Student: Which surface of this Micrococcales toxin does the antibody Fv cover?

Target: MSALLFTPAARVNLSEIWDYTEEHWDAGHAETYVLELHAAAERVAQNSSRGRPADEVRAGYRRYGIGRHLLFYLVRDDAVVIVRILHQRMDPTRHL

Starting design: VH: QVQLQESGPGLVKPSQTLSLTCSFSGFSSSSSAIAAGWIRQPSGKGLEWLAYILFDDEKEYNPSLKSRLTISKDTSKNQVSLKITSVTAADTAVYFCARIADFNGEYWGQGTLVTVSS VL: DIQMTQSTSSLSASVGDRVTITCRASQRISGFLAWYQQKPGKAVKLLIYYSSRLQSGVPSRFSGSGSGTDYTLTISSLQQEDFATYFCQQFKGPYYTFGQGTKLEIK

Predicted structure:
């Protein structure tokens, strides 16, 4: 089972999602949603084939959908690395 | 099981460079996918984050110490190293290395004491 | 820098007590907070992350709460092995910072 790592950029994405959700709903919704995103990342670390190839964005990238967002990740020998967490409506080629 | 072992000089004279090494064992040799860092604790005081290095060699340093710190890794030896230049008595502390993962699966070493004394 | 403050440096309690340790951030950290336990001669142990999520293998008597700038760690029924120093740590920014620590001592 691979280790899980969020890059600093992915942690910033999580922080922005929390702040947006809290501002538009409340802290409870923000906590619930960010923990769902984290749980999805854990599921991908357990089985990295759960996501789809995203080579059209960048070679070797994979994506996994959760809620309104996509987890973009790389698979390494002993880790799954979450490199970005982007809203499903964003153009990933402009943010990666 | 992942195990971390700090190695350091024990005693360093003021104005010299302190060099620390963290060795990883107990799992995959592919440490290029691992994030690691250094934390210190002066006697009777709190914890102070020093630096970390990611799988792609991206580094973050404590801003107040950045000019004196260098973190590096040697993936072939499963080692992460820290250098602190121009040490003073204020750098006397227990130094910990840590493997950084998503907050679940994070591991810390036991720490190594470094004393700066003239 | 986001500064973390643990206003209580030392706290005395007895086995079986409910204990609460507090931590304040200098700005909103939106639940991006972890709690650590440190005992002499032992590796530092992660207890809680995302303010309230219990790390695997941590006893359920530990709990965390808070939001914005104010956070707490609660031990519902203190055990002998819980006498230690507790640190909060923020991970909202790219650079991590710790509180000064709260030493929990036997009464």
């Amino acid at each position: 089972m691979s280790a899980l790592l969020f890059t600093p950029a992915a942690r910033v994405n999580l922080s922005e999602i929390w702040d947006y959700t809290e501002e538009h709903w409340d802290a409870g919704h923000a906590e619930t949603y960010v923990l769902e995103l984290h749980a999805a990342a854990e599921r991908v670390a357990q089985n990295s084939s759960r996501g789809r190839p995203a080579d059209e964005v960048r070679a070797g990238y994979r994506r996994y959908g959760i809620g309104r967002h996509l987890l973009f990740y790389l698979v390494r020998d002993d880790a799954v690395v979450i490199v970005r967490i982007l809203h499903q409506r964003m153009d990933p080629t402009r943010h990666l | 099981q992942v195990q971390l072992q700090e190695s350091g000089p024990g005693l360093v004279k003021p104005s010299q460079t302190l060099s620390l090494t963290c060795s990883f064992s107990g799992f995959s040799s592919s440490s290029s996918a691992i994030a690691a860092g250094w934390i210190r604790q002066p006697s009777g005081k709190g914890l102070e984050w020093l630096a970390y290095i990611l799988f792609d060699d991206e580094k973050e340093y404590n801003p107040s110490l950045k000019s004196r710190l260098t973190i590096s890794k040697d993936t072939s030896k499963n080692q992460v190293s820290l250098k602190i230049t121009s040490v003073t008595a204020a750098d006397t502390a227990v130094y910990f290395c840590a493997r950084i993962a998503d907050f679940n699966g994070e591991y810390w070493g036991q720490g190594t004491l470094v004393t700066v004394s003239s | 820098d986001i500064q973390m403050t643990q206003s209580t440096s030392s706290l005395s309690a007895s086995v079986g007590d409910r204990v609460t340790i507090t931590c304040r951030a200098s700005q909103r950290i939106s639940g991006f907070l972890a709690w650590y336990q440190q005992k002499p001669g032992k590796a530092v142990k992660l207890l809680i992350y995302y303010s309230s999520r219990l790390q695997s293998g941590v006893p359920s008597r530990f709990s965390g709460s808070g939001s914005g700038t104010d956070y707490t760690l609660t031990i519902s029924s203190l055990q002998q092995e819980d006498f230690a120093t507790y640190f909060c740590q923020q991970f909202k920014g790219p650079y991590y910072t710790f509180g000064q620590g709260t030493k929990l001592e036997i009464k």

Tutor: VL lies across a helical face bearing hydrophobic and acidic side chains, while VH mainly covers the neighboring strands and loops. All structures and outcomes here are computed, and none has been measured. Numbering is sequential along each chain, and residues without VH or VL belong to the target.

Student: What does VH S30N + VL R28N do?

Tutor: Predicted affinity falls sharply. Originally, VH Ser30 rests against Asp77 and VL Arg28 forms a salt bridge with Glu22. Neutral asparagine cannot preserve that charge pair, a possible cause, but the variant cannot be reliably placed.

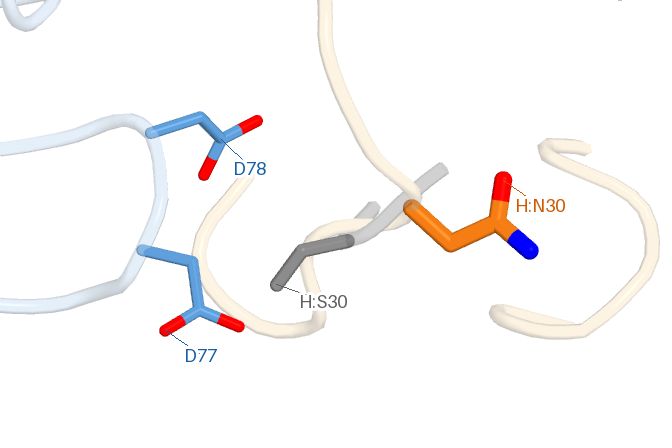
VH S30N overlaid on the earlier pose near Asp77 and Asp78, with the old side chain gray, the new orange and target residues blue. Here and below, any dashes link polar atoms that lie close in one sampled model; only those that persist from model to model count as bonds in the text.

Student: And VH I34L+Y52N with VL R28Y+R53I?

Tutor: That is far inferior by the score. It removes VH Tyr52, which hydrogen-bonds to Arg11, and the arginines paired with Glu22 and Glu42. Those losses may matter, though the new contacts are uncertain.

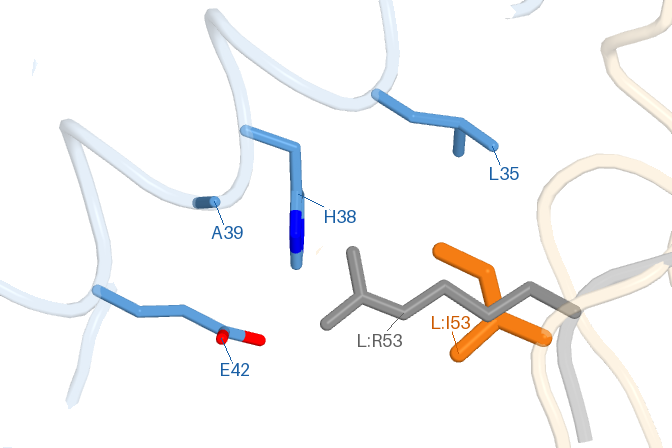
VL R53I beside Leu35, His38 and Glu42.

Student: What about VL S52T alone?

Tutor: It is predicted to bind more weakly. Serine hydrogen-bonds to Glu31, whereas threonine only grazes Glu31 and Leu35. Its extra methyl may hinder positioning of the hydroxyl.

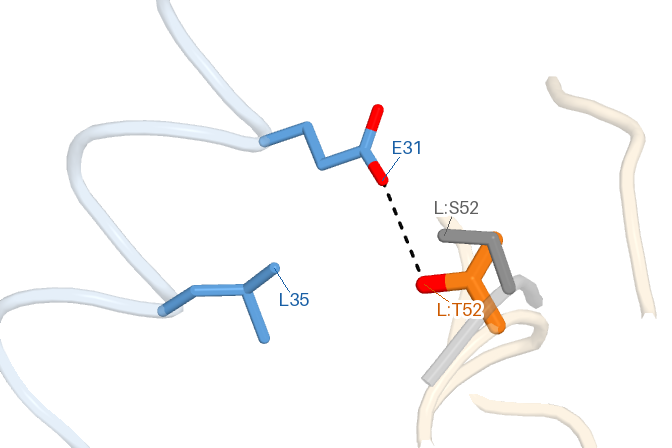
VL S52T beside Glu31 and Leu35.

Student: How does VL S30D+Y50H fare?

Tutor: It is computed to be strongly unfavorable, with no dependable binding geometry. In the incumbent, our best design so far, VL Ser30 bonds to Trp18 and Asp19, and VL Tyr50 covers Val34, Leu35 and His38. Aspartate might repel Asp19, but this step cannot separate the substitutions.

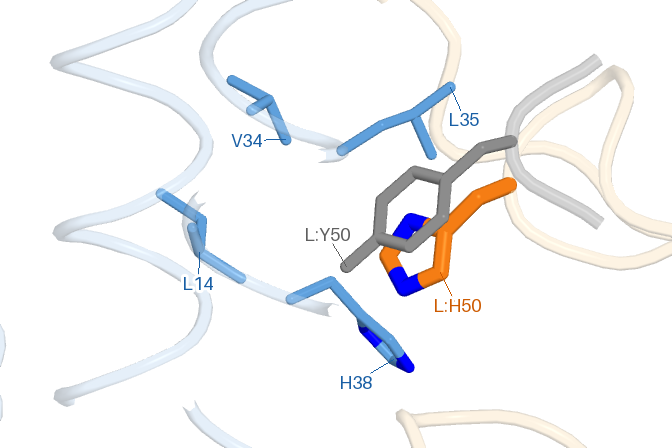
VL Y50H overlaid on the earlier pose near Val34, Leu35 and His38.

Student: What about VH S28Y+F103Y with VL S30G+F32Y?

Tutor: These are expected to reduce affinity greatly. VH Phe103 lies against Arg11, and VL Phe32 against Leu14, Ser15 and Trp18. Added hydroxyls might fit poorly there, although without a trustworthy pose that is conjecture.

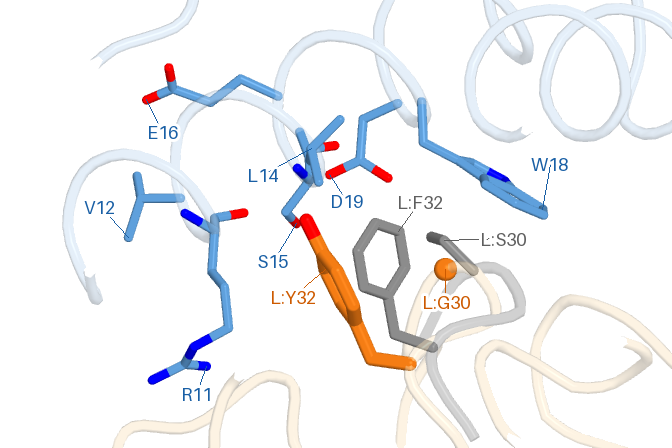
VL S30G+F32Y overlaid on the earlier pose near Leu14, Ser15, Trp18 and Asp19.

Student: And VH I34L+Y52H+R99L with VL R28S?

Tutor: Predicted affinity falls steeply, and the pose is unresolved. VH Ile34 and VH Arg99 only skim the target, so replacing the partners of Arg11 and Glu22 is a plausible, unisolated cause.

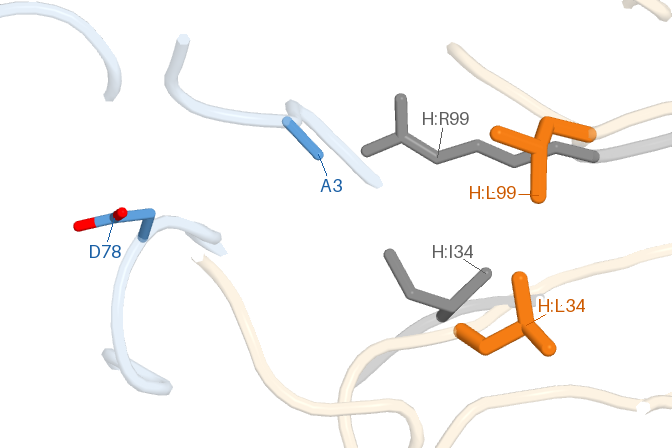
VH I34L+R99L near Ala3 and Asp78.

Student: What does VH E60L do?

Tutor: Predicted affinity is essentially unchanged. Neither side chain contacts the target consistently, and the starting design remains the incumbent.

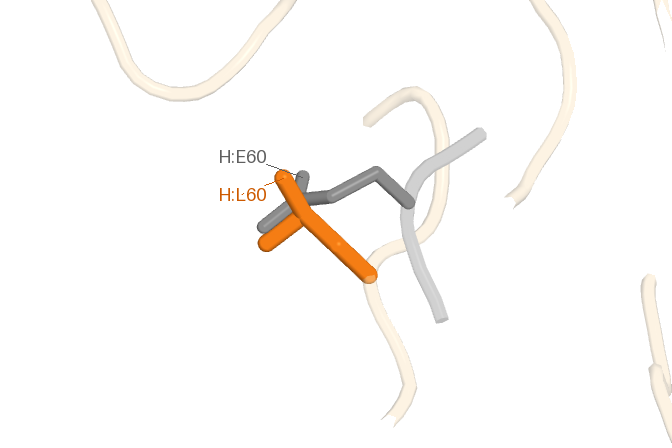
VH E60L, with no target residue near enough to show.

Student: How about VH D102A + VL G31I?

Tutor: The pair is predicted to bind more tightly and becomes the incumbent. VH Ala102 keeps the backbone hydrogen bond with Leu4, touches Phe6 and removes a negative charge near Glu42. Where glycine hardly reaches Trp18, VL Ile31 meets Trp18, Glu31 and Leu35. Less repulsion, fuller packing or both could explain the gain.

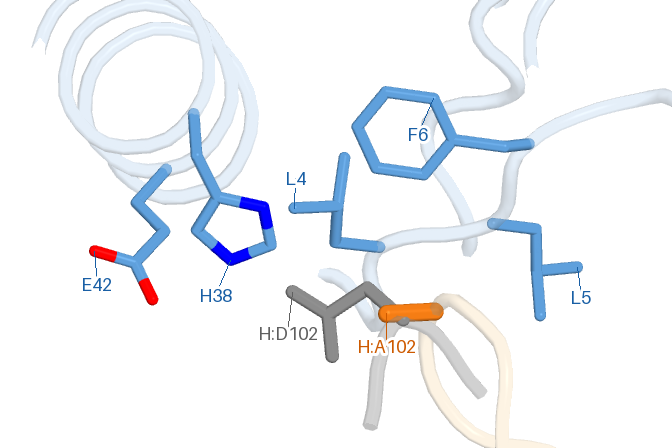
VH D102A beside Leu4, Phe6, His38 and Glu42.

Student: And VH F103V on that background?

Tutor: Predicted affinity rises, so valine is carried forward. Both side chains contact Phe6 and Arg11, but now VH Ala102 adds a backbone bond with Phe6, and VH Ile100 reaches Leu5. The smaller residue probably lets the loop settle against the target strand.

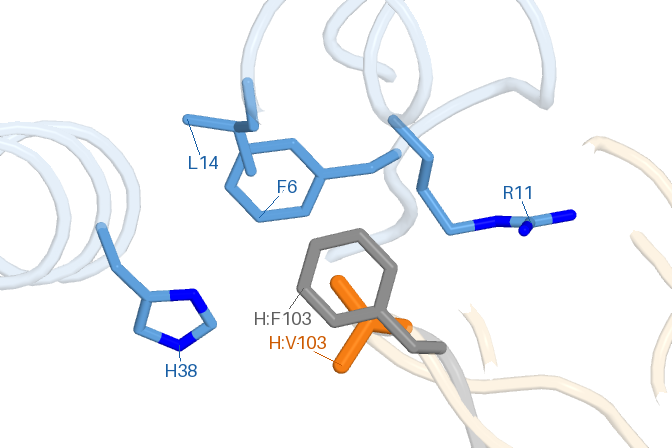
VH F103V beside Phe6 and Arg11.

Student: What happens with VL F91Q+K92L?

Tutor: It is predicted to bind far more weakly. VL Gln91 retains the backbone bond to Arg11, but leucine loses the lysine's Asp19 salt bridge and its bond to Ser15. VH Tyr52 also loses its Arg11 bond. Together these polar losses may explain the drop.

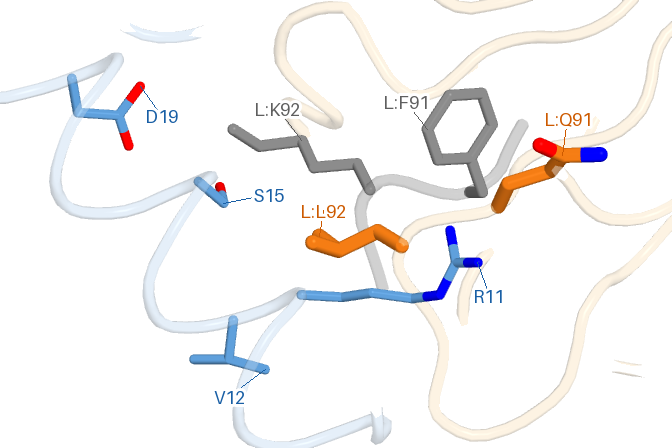
VL F91Q+K92L near Arg11, Ser15 and Asp19.

Student: And VL Y96F?

Tutor: This substitution is computed to be unfavorable. Either ring rests on Arg11, yet the VL Gly93 backbone bond to Arg11 disappears, as do VH contacts with Pro8 and Leu5. The hydroxyl may help organize this region.

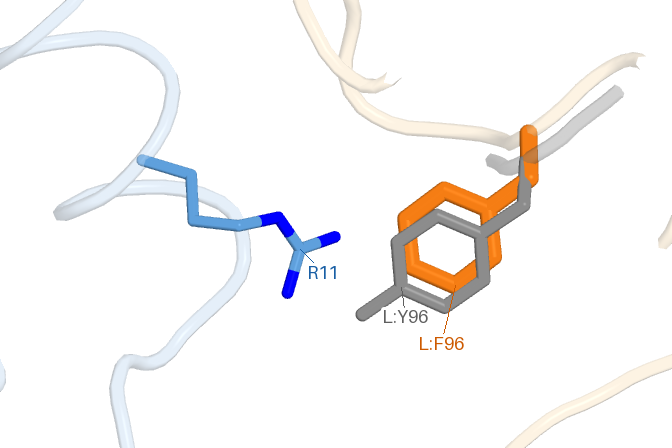
VL Y96F beside Arg11.

Student: What about VH I34L+A101E+G105F with VL G93T?

Tutor: The combination is superior by the score and becomes the incumbent. VH Leu34 adds Val81 to existing contacts with Leu5 and Ala79. VH Glu101 meets Ala3 and hydrogen-bonds to the backbone of Leu4, a residue alanine merely brushes. VL Thr93 preserves the backbone bond to Arg11, while VH Phe105 makes no lasting contact. No substitution can be credited alone.

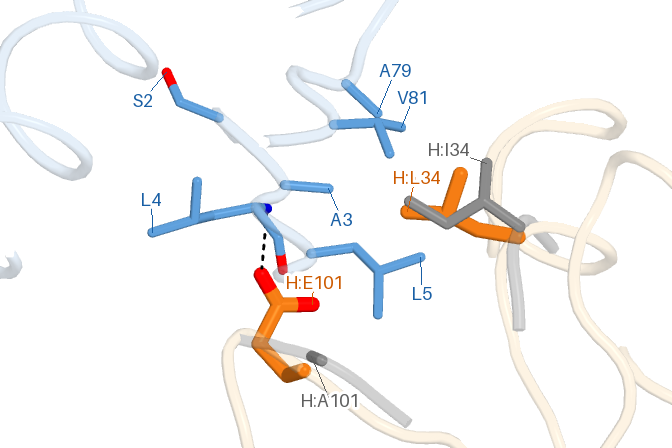
VH I34L+A101E near Ala3, Leu4, Leu5, Ala79 and Val81.

Student: How does VL P94I compare?

Tutor: It is about level by the score, so proline stays. Isoleucine keeps the Pro8 contact but gives up Val12 and a backbone bond to Arg11. New bonds from VH Ser30 to Asp77 and VL Tyr96 to Arg11 may compensate.

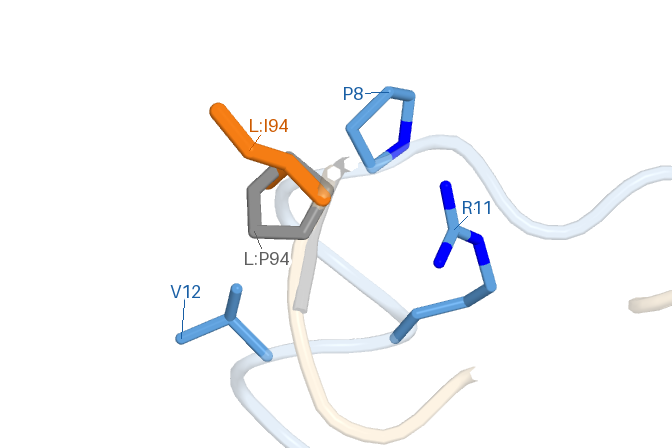
VL P94I beside Pro8, Arg11 and Val12.

Student: And VH L54Y+F55Y with VL S30K+S52T?

Tutor: Predicted affinity hardly moves, and the incumbent stands. VH Tyr54 adds a bond to the Phe6 backbone, and VL Lys30 gains Ser15 bonds and an Asp19 salt bridge. The other two substitutions keep their contacts. However, VH Glu101 loses Ala3 and Leu4, and VH Leu34 loses Leu5, perhaps cancelling the gains.

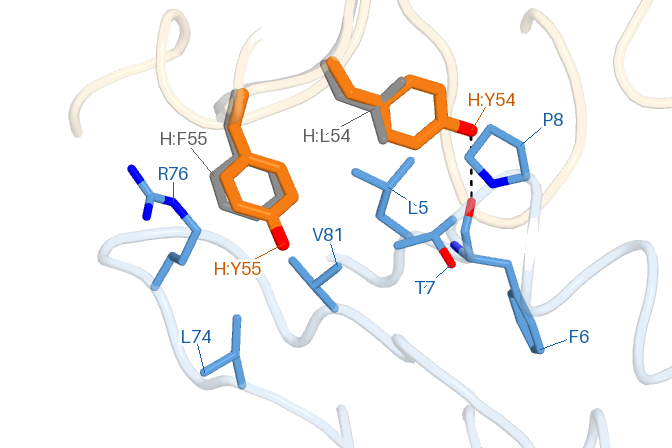
VH L54Y+F55Y near Phe6, Pro8, Leu74, Arg76 and Val81.

Student: What does VH A102G do?

Tutor: It is computed to be roughly neutral and is not kept. Glycine loses alanine's packing against Leu4 and Phe6 but retains both backbone bonds, suggesting that these matter more than the methyl.

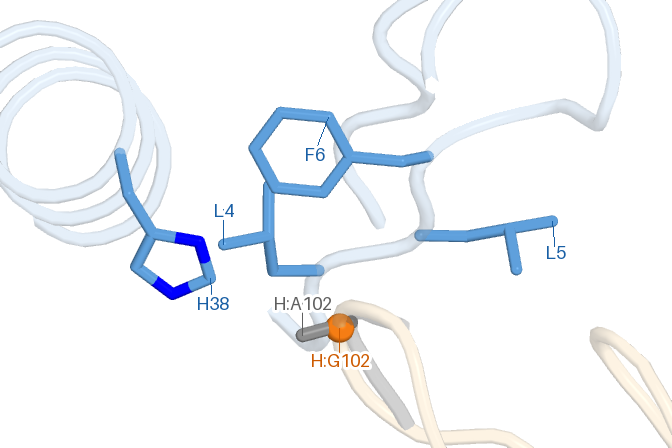
VH A102G beside Leu4 and Phe6.

Student: And VL Y49H+Y50H?

Tutor: Expected affinity is similar, so neither is adopted. VL position 49 remains peripheral, and VL His50 still covers Leu35 and His38, without tyrosine's hydrogen bond. This tolerance casts suspicion on VL S30D in the earlier pairing, although the background differs.

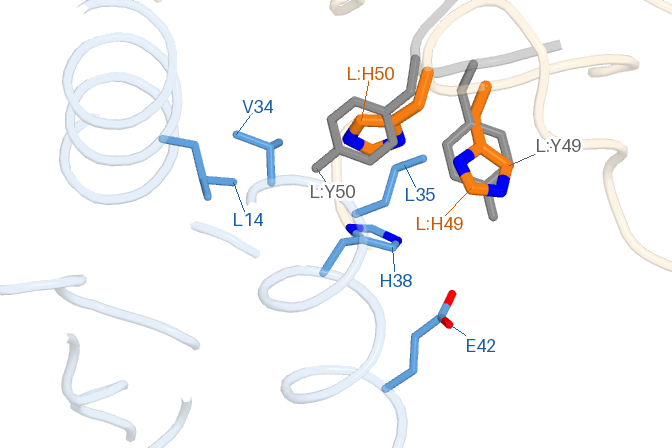
VL Y49H+Y50H near Leu35, His38 and Glu42.

Student: Which design is best overall?

Tutor: The one carrying VH I34L+A101E+D102A+F103V+G105F and VL G31I+G93T. It is predicted to bind far more tightly than the start, with a confidently modelled interface.

Final design: VH: QVQLQESGPGLVKPSQTLSLTCSFSGFSSSSSALAAGWIRQPSGKGLEWLAYILFDDEKEYNPSLKSRLTISKDTSKNQVSLKITSVTAADTAVYFCARIEAVNFEYWGQGTLVTVSS VL: DIQMTQSTSSLSASVGDRVTITCRASQRISIFLAWYQQKPGKAVKLLIYYSSRLQSGVPSRFSGSGSGTDYTLTISSLQQEDFATYFCQQFKTPYYTFGQGTKLEIK

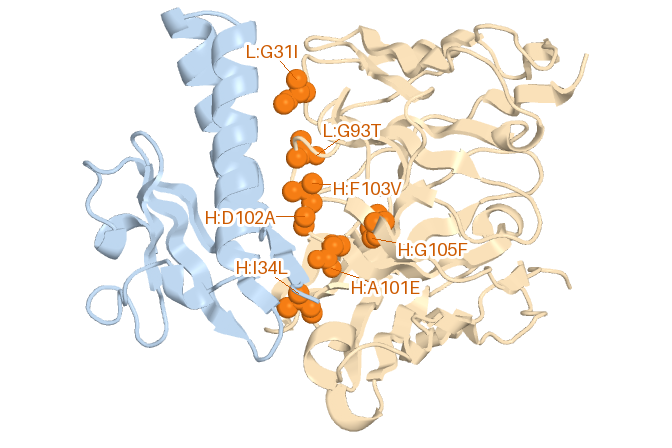
The final complex, with the target pale blue, the binder pale orange and side chains differing from the start as orange spheres.

Student: So what does this target want from a binder?

Tutor: The predictions favor a small, uncharged residue at VH 102, pairing its backbone with Leu4 and Phe6, and valine over phenylalanine at VH 103. Hydrophobic side chains at VH 34 and 55 suit the strands, while those at VL 31 and 32 cover Trp18. VH Leu34, VH Glu101 and VL Ile31 are supported only in combinations.

Around Arg11, they favor keeping tyrosines at VH 52 and VL 96, alongside backbone bonds from VL 91 and 93. Positive residues at VL 28 and 92 complement Glu22 and Asp19, though their removal is only seen with other substitutions. The apparent risks are breaking those charge pairs, losing the VL Tyr96 hydroxyl, and placing acidic side chains beside Asp19 or Glu42.